A methionine on one of the target's helices lay in the middle of the site, with leucines and an alanine close by and charged side chains and proline-containing loops farther out. The target was a methyltransferase type 11 domain-containing protein, and the binder was a helical miniprotein of 84 residues. All structures and binding outcomes described here were computed, and none was measured.

Target sequence: MTVHEAAGVGYQRAAGAYERARPSYPMSALAELTDALSLEPGRTVVDLGAGTGKFTRLLALTGARVLAVEPVAAMRESLAELLPSVTTMDGTAERTGLPDASVDAVVAAHSWHWFRQEPALEEVERVLRPGGALALVWNTYDETVPWVRDFQSIYFRRAPKGLPSHQDGAWRTALDARPGWSPLRERRLPNPHTTTRQGVVERMLSSSHIAALEADERERVRREVEAVLRRHKATRGRETLELPYTTEIYWTTRD

Starting binder sequence: SKKEELKKKLYRLIVKFVAALSEYLKKTGEDSDKFDEELFEQLKSMTYDELKEFFGDNFDEFKELDPSIIELFYEILEVKKELE

Backbone model:
Amino acid sequence: MTVHEAAGVGYQRAAGAYERARPSYPMSALAELTDALSLEPGRTVVDLGAGTGKFTRLLALTGARVLAVEPVAAMRESLAELLPSVTTMDGTAERTGLPDASVDAVVAAHSWHWFRQEPALEEVERVLRPGGALALVWNTYDETVPWVRDFQSIYFRRAPKGLPSHQDGAWRTALDARPGWSPLRERRLPNPHTTTRQGVVERMLSSSHIAALEADERERVRREVEAVLRRHKATRGRETLELPYTTEIYWTTRD
Amino acid sequence: SKKEELKKKLYRLIVKFVAALSEYLKKTGEDSDKFDEELFEQLKSMTYDELKEFFGDNFDEFKELDPSIIELFYEILEVKKELE
Repeated sequence: MTVHEAAGVGYQRAAGAYERARPSYPMSALAELTDALSLEPGRTVVDLGAGTGKFTRLLALTGARVLAVEPVAAMRESLAELLPSVTTMDGTAERTGLPDASVDAVVAAHSWHWFRQEPALEEVERVLRPGGALALVWNTYDETVPWVRDFQSIYFRRAPKGLPSHQDGAWRTALDARPGWSPLRERRLPNPHTTTRQGVVERMLSSSHIAALEADERERVRREVEAVLRRHKATRGRETLELPYTTEIYWTTRD
Repeated sequence: SKKEELKKKLYRLIVKFVAALSEYLKKTGEDSDKFDEELFEQLKSMTYDELKEFFGDNFDEFKELDPSIIELFYEILEVKKELE
């Protein structure tokens, strides 16, 4: 197999594996947000950084009017094709284009850590109606599970300096410093993802900075992941594995 | 209006029911890639009589569910009856 053929097949396989390996959001997360944000017919909710609409589609089930804000044209086009009933908007978290006090809730699913924190909070405060709510959602690995912690260490040891992450806590510090928000509420929900040993390997190798590594370093990463799976009792000798994701939900009310 | 409030209650109940069922199926080892969205839309669109028939046709499966999930379904039935 030529280098060109291997690279082309690797890209297609890695991209597909990454999308298949990333867990969807559980309906229990929607149930929590529906209660917490009173999502129902007659309400308006913004999905900030909606992407291709993975969380947007869940919000739409509530009967609330959903406004999807996404600056990347290709993502907006994909979202509009999947969810024609959702209004898509070319905007950023810092400048949505929405009128003052026009929405009941703002949700950011796996997107908030990319935003400039203070300008985004100013914009959220501007567009929310009195008593409106902000909710943040992430799917994260449950690092209380030892093999998952070791698996994740392979990724973080190679991460570029300054890569935004919700684990660095900047988003919480910025929010805690702002007056006029209720104490932050949080909920953690199990979101296990069933996969294979190869699926775990593919999940790591498809990660952005890991996928960019040279071939010999990518092979070293593969061997490190396989070693993690061999040395832990929970994974040793098992072909079917559970990746224990947790869906983290945080919300707070303006006033 | 009372009808608008019942519709809001219906949507919240259907979300809760589908979420609880999905979590139950995951715990019993059932594949959870079933179309939760499709189930939601079906429950939303069914009349009271269609829901009763759906329950009757699937009674053997329903009786295996945790009682709290069945209670959510009964609440959906009651709201549907009042909406009609």

In the starting model, the binder's first helix set V18 and A19 against that methionine, M27, and V15 against target L30 and A31. On the same helix, Y11 lay on target P41, T62 and G63, K8 touched target E40, and R12 and K16 formed salt bridges with target E40 and D35, respectively. From the binder's second helix, D36 touched target M27, E37 paired with target R57, and F40 rested on target L61. Each round changed one binder residue in the best design so far.

The first round tried K27R, and the modelled interaction stayed about as strong as before. Neither lysine nor arginine held a steady contact with the target from this position on the first helix. Binder E37 picked up some packing against target R57, to no evident benefit, and the change was not kept.

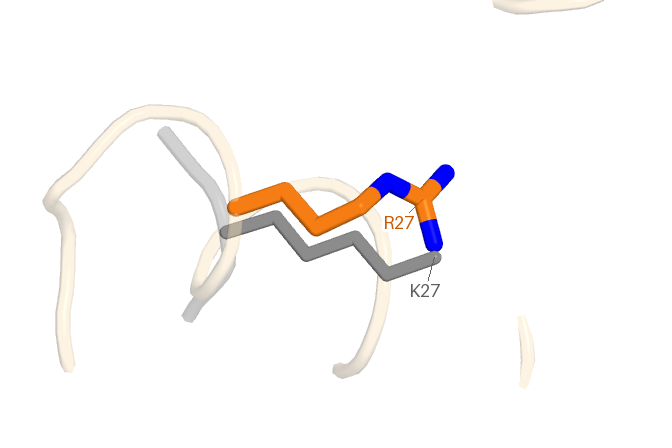
K27R is shown with the old side chain in gray and the new in orange; target residues, otherwise blue, are too distant to be drawn. Dashes in these pictures mark polar contacts in a single prediction; some don't hold up in repeat predictions, and the text doesn't count them.

Round two, E37T, was predicted neither to stabilize nor to destabilize the complex. The short, neutral threonine gave up the salt bridge to target R57, while binder K8 gained one with target E40 and binder T28 met target P192. Either these contacts compensated or the original bridge contributed little. Glutamate stayed.

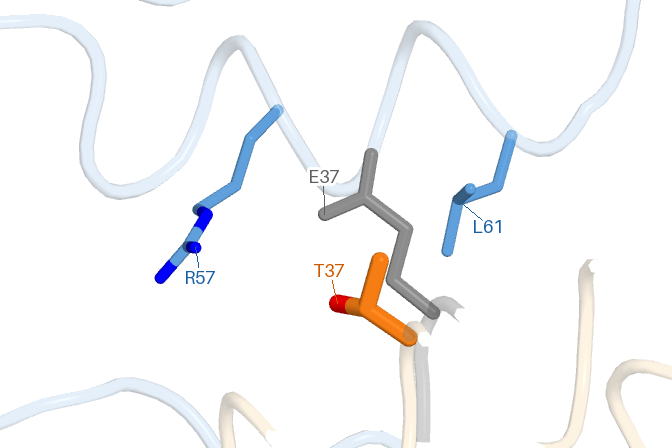
E37T is shown with target R57 and L61.

With R12L, in round three, the design became less likely to bind, by the model. Arginine had paired with the carboxylate of target E40, which leucine cannot do, and the variant could not be placed reliably on the target. That charge pair probably helped to position the first helix, and R12 was retained.

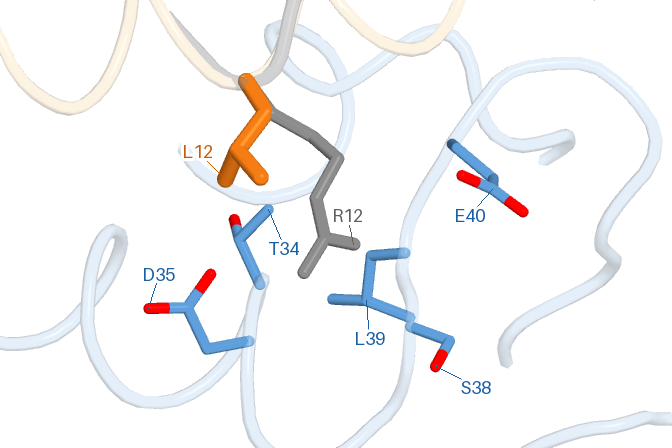
R12L is laid onto the earlier design's pose, near target T34, D35, S38, L39 and E40.

V18T left predicted binding essentially level in round four. Threonine has nearly the same branched shape as valine and lay against target M27 as valine had. The position seemed to tolerate a hydroxyl when size was conserved, but the change was not adopted.

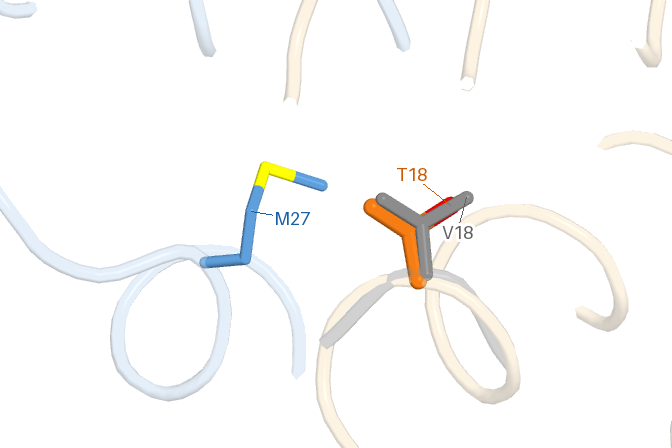
V18T appears beside target M27.

In round five, E23M made no appreciable difference to the modelled interaction. The glutamate, on the first helix, had only grazed target P26 and S28, and methionine found no lasting partner. A new contact between binder E41 and target L61 brought no clear advantage, so the starting design stood.

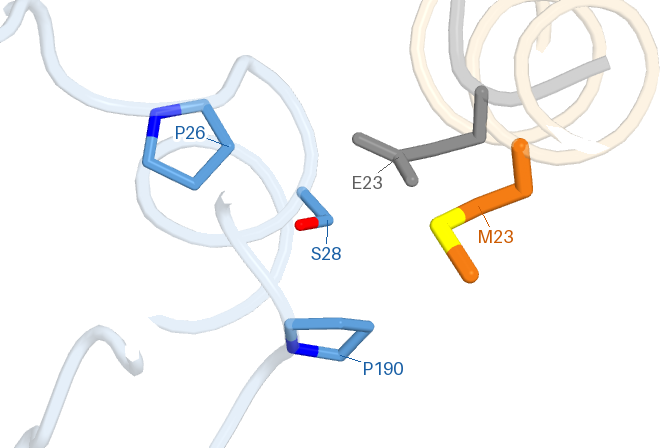
E23M is shown with target P26, S28 and P190.

Round six introduced Y11F, which was predicted to destabilize the complex. Tyrosine had rested on target P41, T62 and G63, whereas with phenylalanine the binder's placement became uncertain. The two differ only by a hydroxyl, which suggested that a polar tip mattered here, although no hydrogen bond had been evident for the tyrosine. The change was discarded.

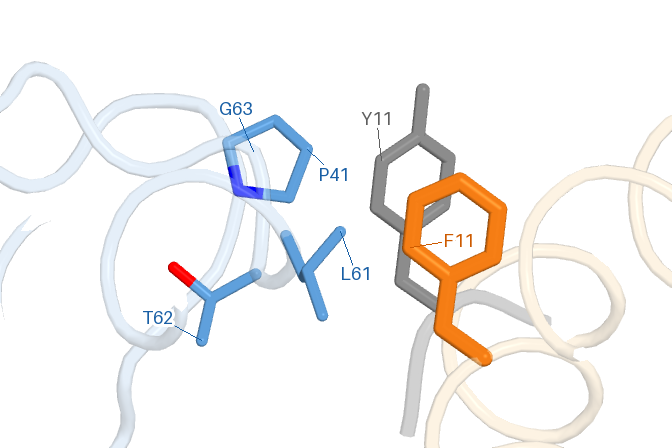
Y11F is shown among target P41, L61, T62 and G63.

The modelled interaction got weaker with F40Y in round seven. Phenylalanine had made a hydrophobic contact with target L61, and the tyrosine variant yielded no trustworthy binding arrangement. Burying a hydroxyl without a partner costs it its bonds to water, a plausible penalty against a leucine. F40 remained.

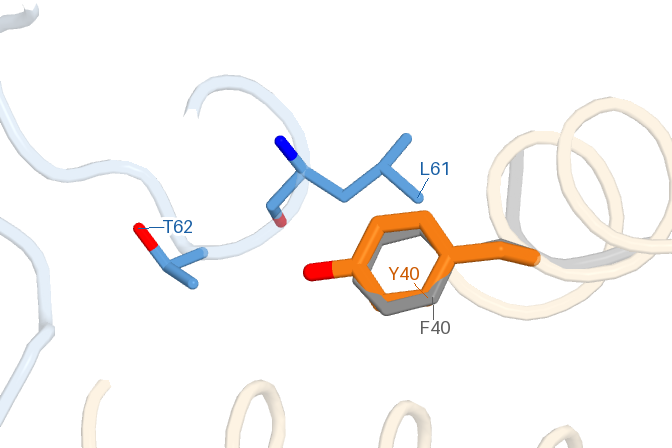
F40Y is overlaid on the earlier design's pose, beside target L61 and T62.

After E37M, in round eight, the design was about as likely to bind as before, by the model. Methionine traded the salt bridge with target R57 for packing against R57 and L61, and binder K8 gained a bridge to target E40. As with threonine, the charge at position 37 appeared dispensable, but the change was set aside.

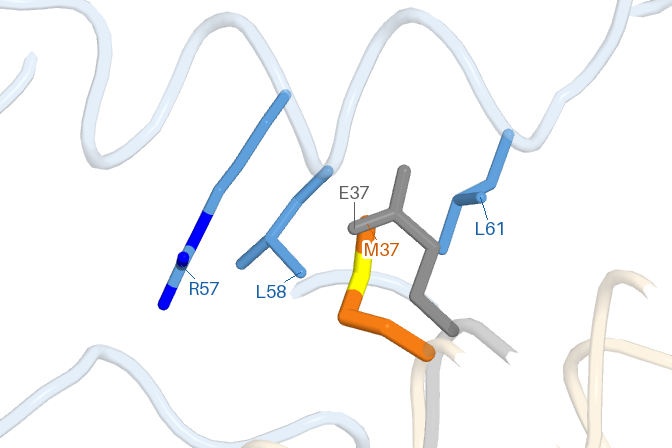
E37M is shown with target R57, L58 and L61.

Round nine tried Y11R, and the modelled interaction got stronger. Arginine preserved the tyrosine's packing on target P41, T62 and G63 and added a hydrogen bond to the backbone of target L61. The binder also shifted, bringing its A19 against target S28. A long stem ending in hydrogen-bond donors probably suited this patch, consistent with the poor showing of phenylalanine, which has no donor in its side chain. The change was carried forward.

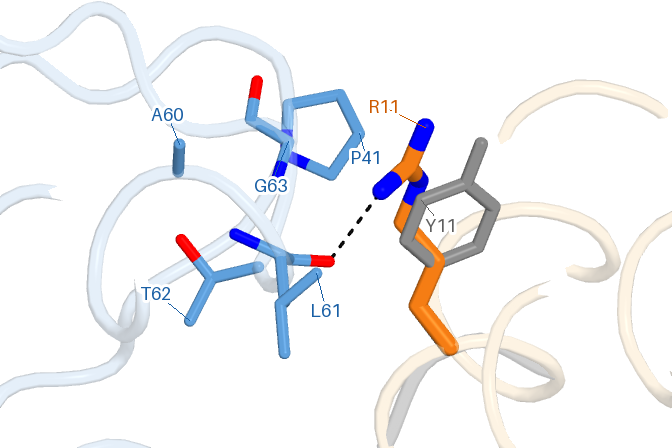
Y11R is shown with the old binder laid onto the new pose, among target P41, A60, L61, T62 and G63.

D33N, added in round ten, was predicted to stabilize the complex further. The aspartate, on the second helix, had only brushed target N191. Asparagine formed hydrogen bonds to target S24 and N191 and leaned on target P26 as the binder moved again. An amide can both donate and accept hydrogen bonds, which likely matched these neutral polar partners better than a carboxylate did. Y11R/D33N became the best design so far.

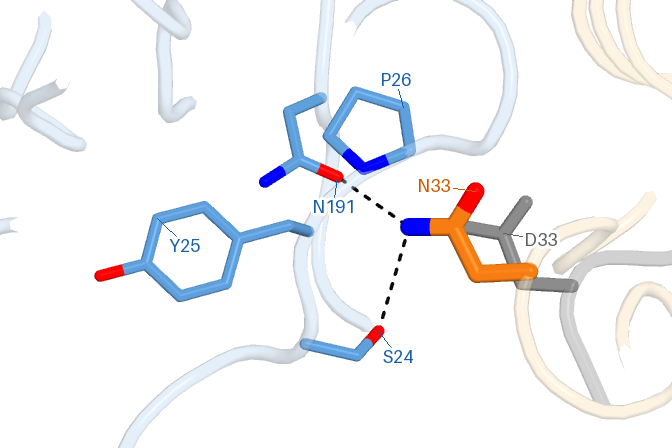
D33N is shown with target S24, Y25, P26 and N191.

In round eleven, D36N weakened the modelled interaction and was dropped. Asparagine still touched target M27, and binder F40 now did too, but binder N33 lost its hydrogen bond to target S24. The aspartate may have helped to hold the second helix in a position that favored that bond.

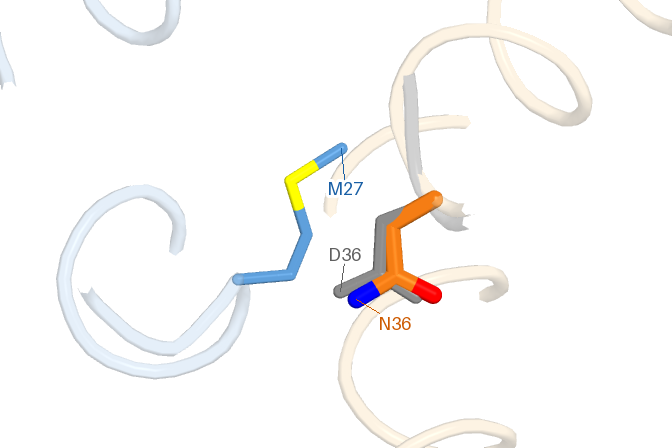
D36N is shown beside target M27, with the old binder laid onto the new pose.

Round twelve brought K26G and a design less likely to bind, by the model. Lysine had lain against target P192, while glycine made no persistent contact. Nearby, binder T28 and G29 engaged P192 and binder E30 bonded to the backbone of target S24, but binder E23 lost the packing and hydrogen bond it had by then formed with target S28. Glycine may have loosened the end of the first helix at a cost the new contacts did not repay. Lysine was kept.

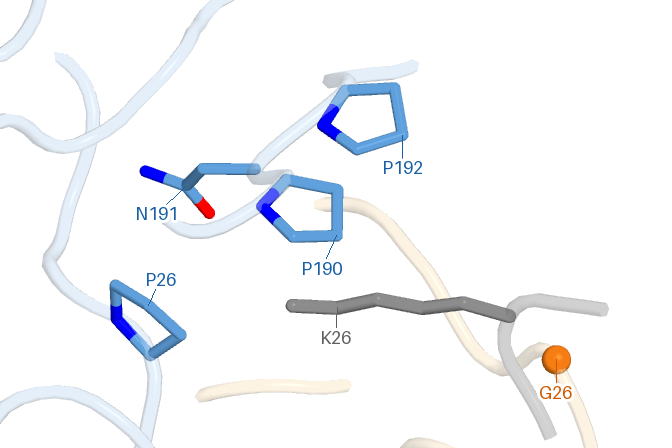
K26G is shown with target P26, P190, N191 and P192.

The modelled interaction grew stronger with V15I in round thirteen. Isoleucine maintained valine's contacts with target L30 and A31 and also reached target T62. Its extra carbon apparently filled spare room on this largely hydrophobic surface. The best design so far was now Y11R/V15I/D33N.

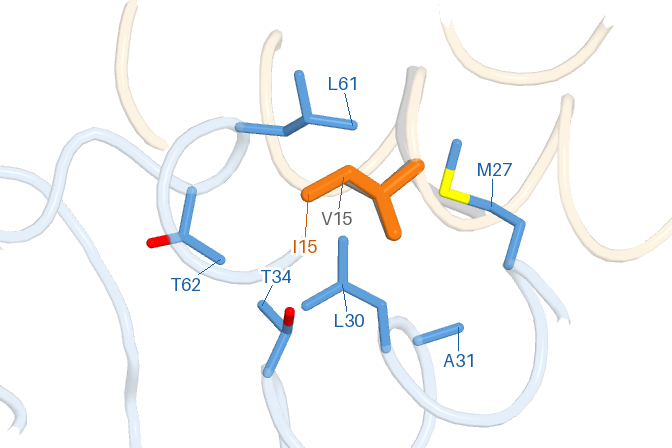
V15I is shown among target M27, L30, A31, T34, L61 and T62.

K16R, in round fourteen, left the predicted stability of the complex about the same. Arginine formed a salt bridge with target D35 just as lysine had, so either positive group seemed to serve, and lysine stayed.

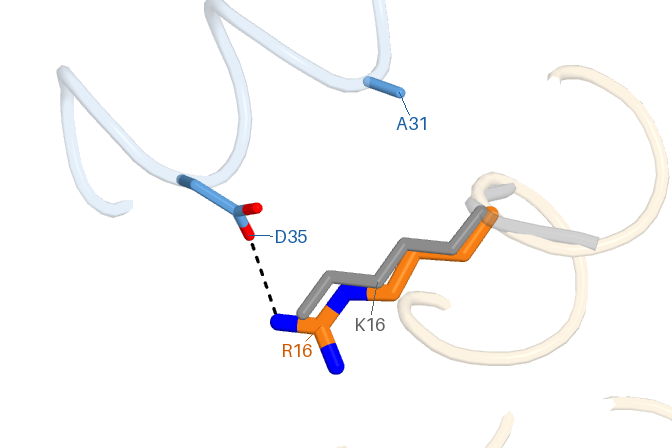
K16R appears with target A31 and D35.

Round fifteen tested V18F, which made the design far less likely to bind, by the model. The ring still touched target M27, but the second helix suffered: binder N33 lost its hydrogen bond to target N191, and binder D36 and E37 lost their packing on target M27 and R57, respectively. Since the valine-sized threonine had been tolerated, bulk was the likely cause, with the ring wedging that helix away. The change was rejected.

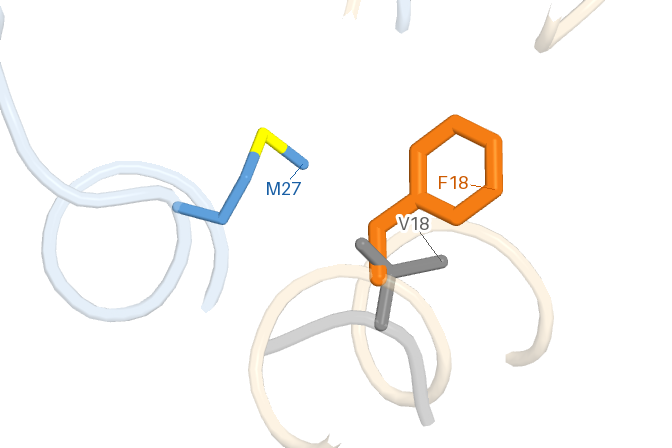
V18F is shown against target M27.

With K16N, in round sixteen, the modelled interaction held roughly steady. Asparagine gave up the salt bridge to target D35 and only skimmed target A31, and binder K8 lost its bridge to target E40. Neither pairing therefore seemed essential, perhaps because water competes well for charges at an interface's edge. The change was not taken up.

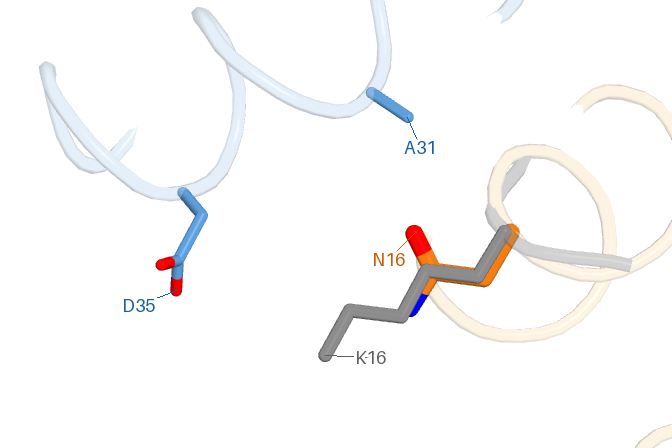
K16N is shown near target A31 and D35.

Round seventeen returned to K27R, now on Y11R/V15I/D33N, and predicted binding was again little changed. Both side chains still lacked a stable partner on the target, and lysine remained.

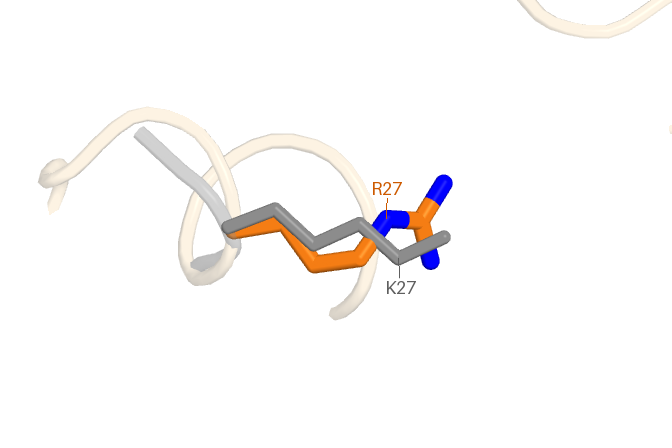
K27R is shown with no target residue near enough to be drawn.

D36K, in round eighteen, was predicted to destabilize the complex greatly. Lysine still met target M27, and binder R12 gained a contact with target T34, but binder E23 let go of target S28 and binder N33 lost its bond to target S24. The decline from aspartate through neutral asparagine to positive lysine suggested a preference for negative charge, although the contact with M27 did not explain one. The change was abandoned.

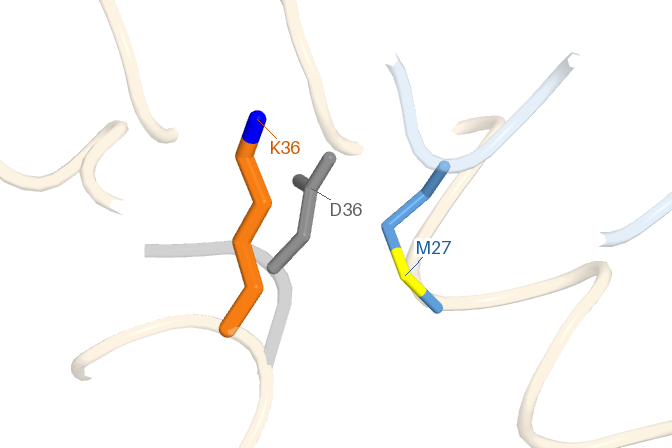
D36K appears next to target M27.

The best design overall was Y11R/V15I/D33N. By the model it was far more likely to bind than the starting design, and its interface was predicted with confidence.

Final binder sequence: SKKEELKKKLRRLIIKFVAALSEYLKKTGEDSNKFDEELFEQLKSMTYDELKEFFGDNFDEFKELDPSIIELFYEILEVKKELE

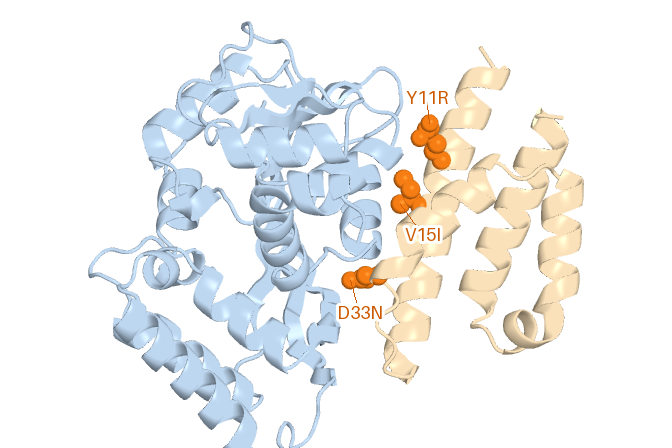
The whole final complex is shown with the target in pale blue, the binder in pale orange, and the side chains changed by Y11R/V15I/D33N as orange spheres.

Against this target, the predictions favored a closely fitted hydrophobic center. On the binder, that meant isoleucine at 15 against target L30, A31 and T62, a small branched residue at 18 against target M27, and phenylalanine at 40 against target L61. Around this center they favored specific polar groups: arginine at 11 to reach the backbone of target L61, arginine at 12 to pair with target E40, and asparagine at 33 to bond with target S24 and N191. Aspartate at 36 and lysine at 26 were also preferred to the replacements tried, while binder positions 16, 27 and 37 were permissive, as was 23 in the starting design.

The predictions argued against a bulky ring at binder position 18, a wholly nonpolar side chain at 11 or 12, an added hydroxyl at 40, glycine at 26, and loss or especially reversal of the charge at 36. Both of the largest predicted setbacks preserved the changed residue's contact with target M27 while breaking hydrogen bonds elsewhere, so the favored side chains around that methionine were those that fitted it and left the surrounding polar contacts in place.